# Shaping a nanobody against a Thoeris anti-defense 2-like protein

The target is a Thoeris anti-defense 2-like domain-containing protein from Oceanidesulfovibrio marinus.

Target sequence, possibly a single domain: METEPTLVNFEYALGALKEGCRMRRRGWNGLGQYVQMQQPTERSKMTAPYCYLHNTQGGLVPWVPSQGDLFADDWELA

Starting nanobody (VHH): DVQLQASGGGSVQAGGSLRLSCVASQNLSNMLFLGWYRQVPGSQRERVALITSGQELYAGSVEGRFTISRDNAKNSIYLQMNNLKPEDSAVYYCRALRRGDYWGQGTQVTVSS

The target site spans a loop (T6, L7, V8), a helix (Y12, G15, A16, E19), the following loop (G20, C21, R22), strand residues M23, Q36 and L77, and the terminal A78. Numbering is sequential along each chain, with no antibody scheme. From here on, residues belong to the nanobody unless marked as the target's.

All structures and binding changes here come from computational prediction, not laboratory measurement.

At the start, L32 in CDR1 nestles among target V8, A16, M23 and L77. F33, framework residues Y37 and R47, L50 in CDR2 and R95 in CDR3 surround target E19. Each round alters the running best, and its substitutions carry forward only if they improve on it.

## 1. How does L50I/L57F/L97I fare?

It underperforms the starting design in silico. L50, L57 and L97 originally rest against target E19, G20 and Y12, respectively. The replacements stay hydrophobic but change branching or bulk, so shape may matter, although the variant cannot be placed reliably enough to tell.

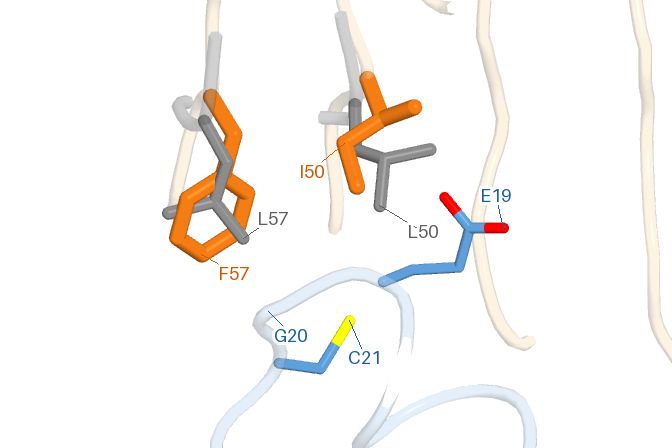
L57F and L50I near target E19, G20 and C21, with old side chains gray, new ones orange and target residues blue. In every panel, a dashed line is a polar contact in that particular model; a bond that most other predictions lack is treated as absent in the text.

## 2. What does L97E/R98Y/R99S do in CDR3?

The modelled interaction gets weaker. A carboxylate replaces the leucine against target Y12, and serine replaces the arginine that hydrogen-bonds to the backbone of target L7. Either could be costly, but no dependable complex emerges.

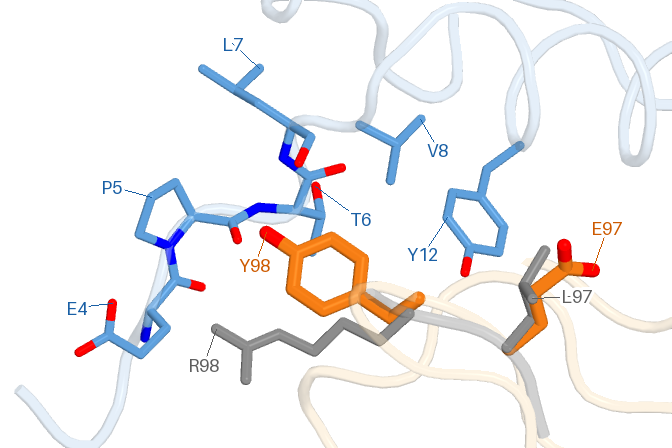
R98Y and L97E overlaid on the earlier pose, near target T6, V8 and Y12.

## 3. What follows from L57F/L97R/R98H?

This variant scores below the start, and its placement is uncertain. R98 only grazes target V8 and Y12, so losing the leucines beside target G20 and Y12 seems the likelier cause.

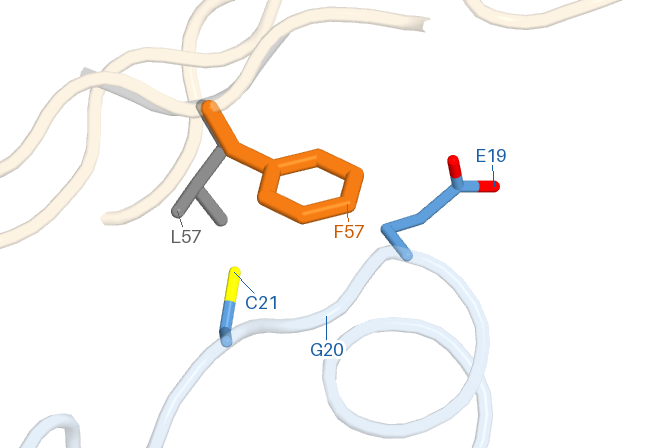
L57F overlaid on the earlier pose, beside target E19, G20 and C21.

## 4. What happens with L32M alone?

It is expected to reduce affinity. No trustworthy pose shows where methionine goes, but the hydrophobic patch of target V8, A16, M23 and L77 plausibly prefers compact, branched leucine to a longer, more flexible chain.

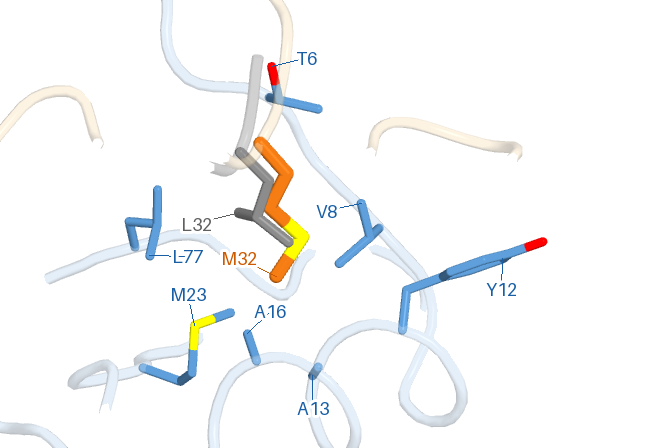
L32M among target V8, A16, M23 and L77.

## 5. How does L32G/Q55D/R98Y/G100V compare?

It underperforms in silico and finds no convincing orientation. Glycine removes the side chain filling the target's hydrophobic patch, a likely cost, while the other three positions originally make only glancing contact. The start remains the running best.

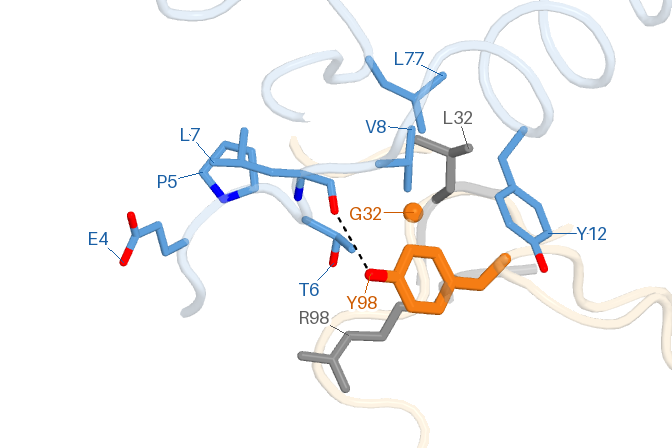
L32G and R98Y near target T6, V8, Y12 and L77.

## 6. What does G54Y/Q55E/L57K do in CDR2?

It outperforms the start in silico and becomes the running best. Where G54 has no lasting partner, Y54 lies against target L77 and A78. E55 makes no steady contact, K57 only brushes target E19 and G20, and T52 gives up its packing against target L77. The added aromatic surface may explain the gain, though it is not tested alone.

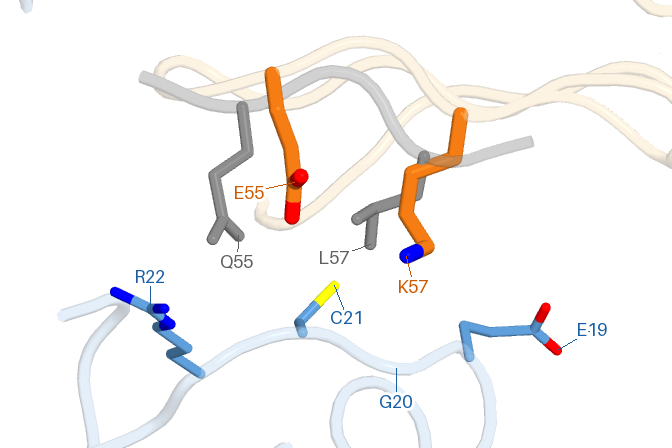
L57K and Q55E near target E19, G20 and R22.

## 7. Where does S29D/N30R/F33L/G100F land?

It scores far below the running best, without a reliable pose. Beforehand, N30 makes a backbone hydrogen bond with target T6, and F33 covers target A16, E19 and C21. Leucine may not replace that broad ring, but the accompanying substitutions could also be responsible.

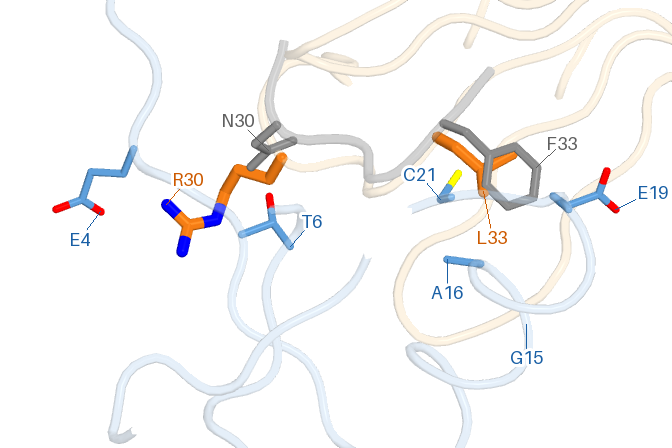
F33L and N30R near target T6, A16, E19 and C21.

## 8. What is the effect of S29T/Y54R/R95S?

The modelled interaction weakens. R54 still reaches target A78 and hydrogen-bonds to its backbone, but short, neutral S95 loses the salt bridge to target E19. L97 also leaves target Y12, and R99 loses its bond to target L7, suggesting that R95 helps position CDR3.

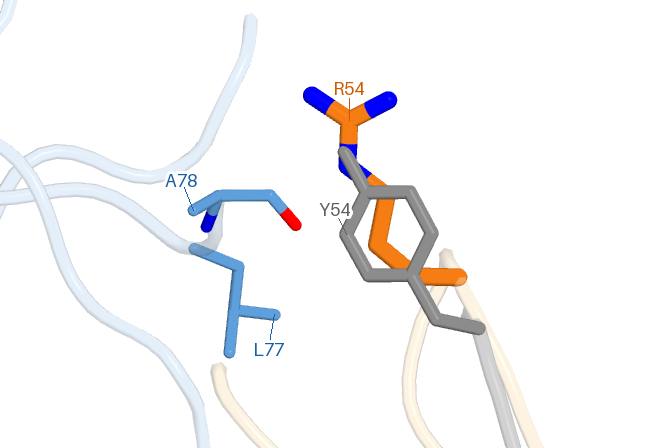
Y54R beside target L77 and A78.

## 9. How does N30T/L50G fare?

The pair is expected to enhance affinity and is carried forward. T30 preserves the backbone hydrogen bond with target T6, while G50 gives up leucine's contact with target E19. T52 now meets target C21, and Y54 moves from target L77 and A78 to target R22, adding a hydrogen bond to target Q36. Removing bulk may let CDR2 settle differently.

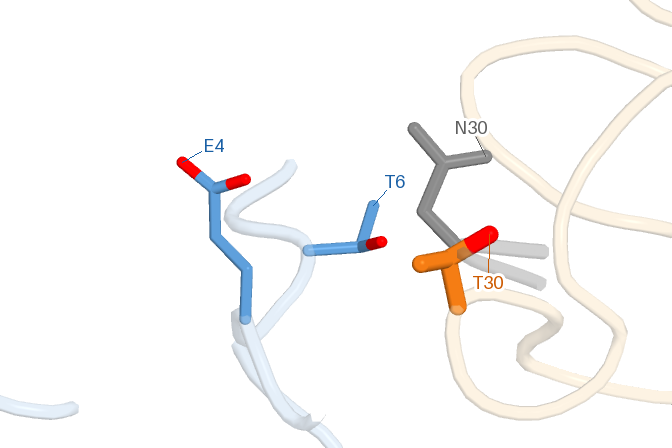
N30T near target E4 and T6.

## 10. What comes of S29Y/L97H?

It scores below the new running best. Y29 merely skims target E2 and T3. Whereas L97 rests on target A16, H97 also reaches target G15 and Y12, hydrogen-bonding to the latter's backbone. These added contacts do not explain the decline, though burying a polar ring may carry a cost.

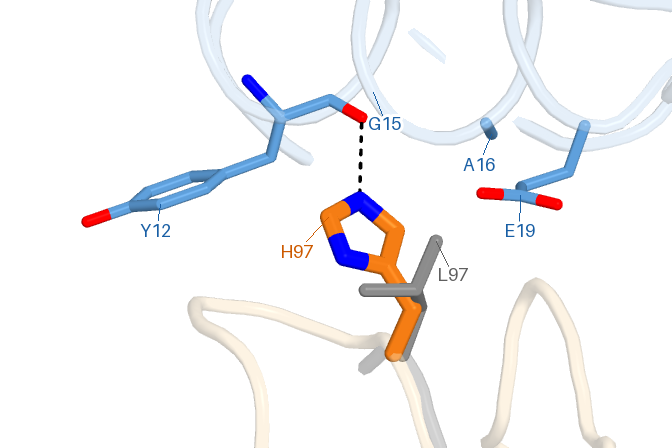
L97H beside target Y12, G15 and A16.

## 11. How does L32M/L97Y/R98K compare?

The modelled interaction gets much weaker. M32 keeps leucine's partners and adds target M23, Y97 hydrogen-bonds to the backbone of target Y12, and K98 leans on target T6. However, T30 loses its bond with target T6, and F33 leaves target C21. The new side chains may displace CDR1.

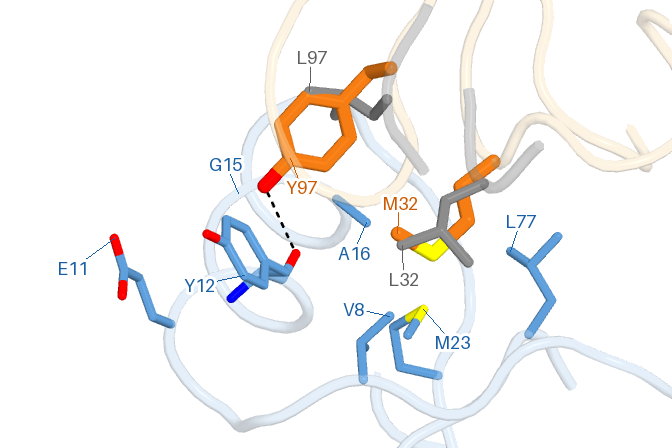
L32M and L97Y among target V8, Y12, A16 and M23.

## 12. What happens with S29L/Y54F/L97F/G100T?

It underperforms by a wide margin in silico, and its geometry is unresolved. Y54 hydrogen-bonds to target Q36 and the backbone of target G20, and phenylalanine lacks its hydroxyl. That loss could contribute, as could crowding of the target helix by F97.

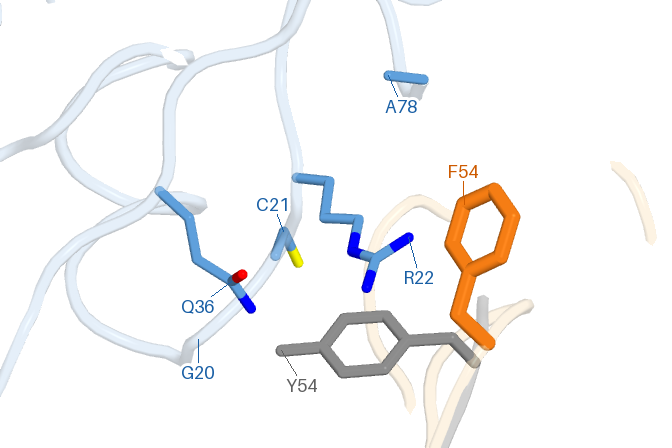
Y54F near target G20, R22 and Q36.

## 13. What does the reversal G50L do?

It is expected to reduce affinity. Leucine regains contact with target E19, but the pose shifts: F33 and T52 leave target C21, and Y54 trades target R22 for target L77. This isolates glycine's advantage over leucine, probably a matter of leaving room for its neighbours.

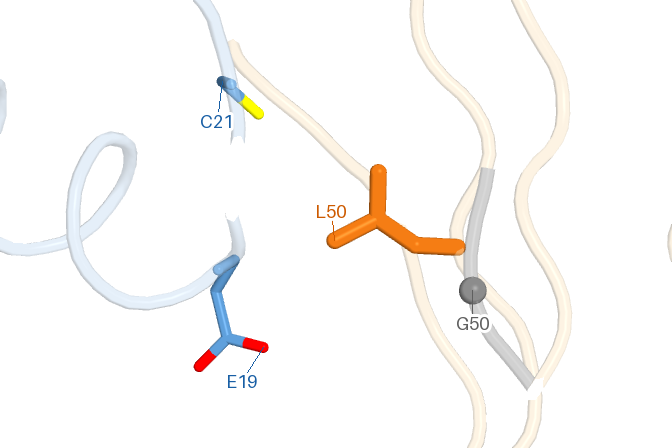
G50L beside target E19 and C21.

## 14. Where does T52D/G100A land?

It scores below the running best. D52 contacts target C21 as threonine does, and position 100 still only grazes target Y12. Y54 exchanges its hydrogen bond to target Q36 for one to the backbone of target A78. The contacts offer no clear cause.

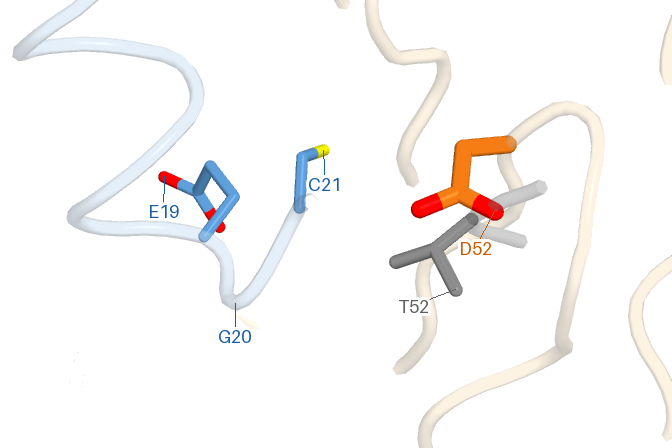
T52D near target E19, G20 and C21.

## 15. What happens with R98G alone?

The modelled interaction gets stronger, and G98 joins the running best. Neither residue makes much contact, so the benefit is probably indirect, through reduced bulk or a freer backbone. L32 gains target T6, Y54 gains target L77 and L97 gains target Y12, although some packing against target A16, C21 and R22 is lost.

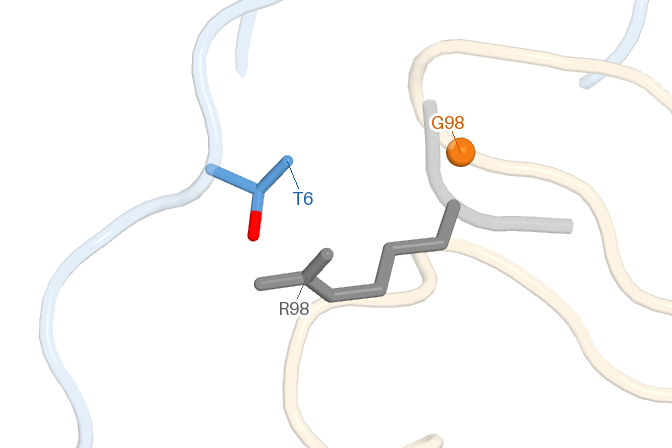
R98G beside target T6.

## 16. How does T30S/G98W/R99I/D101M fare?

It scores far below the running best, with no credible placement. Tryptophan puts bulk back at position 98, and isoleucine replaces an arginine that lies along target T6 and hydrogen-bonds to the backbone of target L7. Both are plausible liabilities.

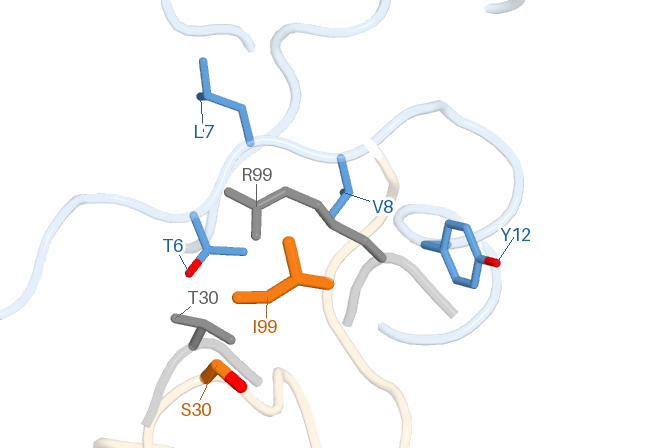
R99I and T30S near target T6, L7 and V8.

## 17. What follows from L34M/T52D/Y54R/R99N?

It outperforms the running best in silico, and all four substitutions are kept. N99 holds the hydrogen bond to the backbone of target L7 with a shorter polar side chain, resting on target V8 instead of T6. D52 closes on target C21, L32 regains target A16, and M34 has no steady partner. R54 leaves target L77 and A78 for target R22, despite their like charges. The gain cannot be assigned to one substitution.

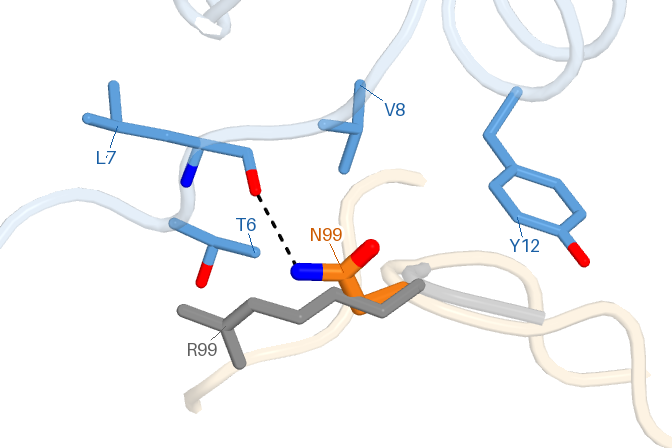
R99N near target T6, L7 and V8.

## 18. How does L28I/R54Y/K57F/N99R compare?

It scores about level, so the running best stands. Y54 returns to target L77 and A78, removing the like-charge pairing, and R99 keeps the bond to target L7. F57 sits on target G20 as lysine does, while I28 stays off the interface. These positions may accept either residue, or opposing effects may cancel.

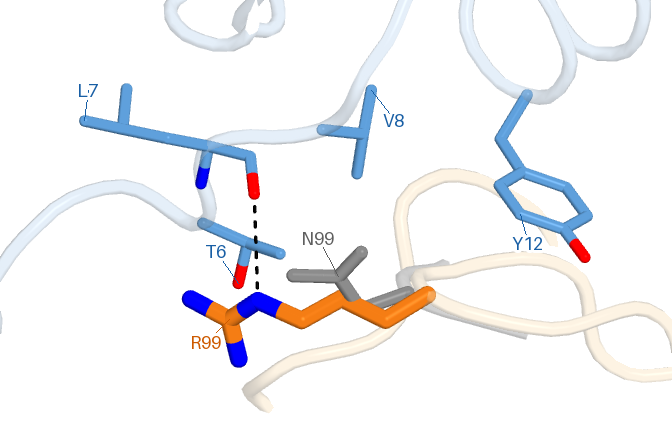
N99R near target T6, L7 and V8.

## 19. What comes of E55P/L97K/G98Y?

It is expected to reduce affinity sharply, and no firm pose emerges. Lysine brings charge to where leucine covers target G15 and A16, tyrosine replaces the favored G98, and proline may constrain CDR2. Any of these could contribute.

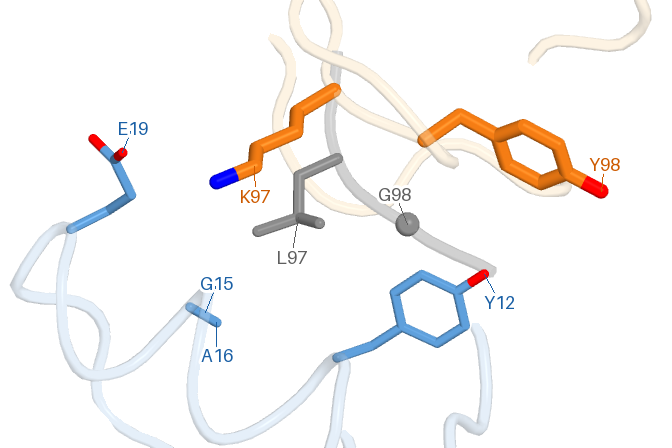
L97K and G98Y near target Y12, G15 and A16.

## The overall best design

The round 17 design is the best, scoring far above the start with a confidently predicted interface. It carries N30T/L34M/L50G/T52D/G54R/Q55E/L57K/R98G/R99N.

Final sequence: DVQLQASGGGSVQAGGSLRLSCVASQNLSTMLFMGWYRQVPGSQRERVAGIDSREEKYAGSVEGRFTISRDNAKNSIYLQMNNLKPEDSAVYYCRALGNGDYWGQGTQVTVSS

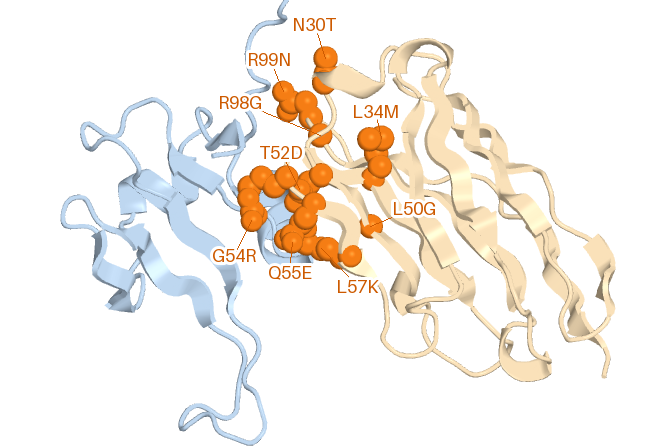
The final complex, with the target pale blue, the nanobody pale orange and side chains that differ from the start as orange spheres.

## What this target wants from a binder

The predictions favor hydrophobic packing beside a charged anchor. L32 fills the patch around target V8, A16 and L77, F33 covers target E19 and C21, and L97 lies over target G15 and A16. Target E19 takes salt bridges from R47 and R95 and a hydrogen bond from Y37.

Around this core, they favor glycine at 50 and 98, each supported by a single substitution. The leading designs also keep a backbone hydrogen bond between position 30 and target T6, and a donor, asparagine or arginine, at 99 for the backbone of target L7. CDR2 is more permissive: tyrosine or arginine serves at 54, while D52 and F57 fare differently in different combinations.

The predictions argue against methionine at 32, restored bulk at 50 or 98, and probably the loss of F33 or R95. Every variant replacing L97 also scores lower, though always alongside other substitutions. Extra contacts alone are a poor guide, since a side chain can gain them while its neighbours lose theirs.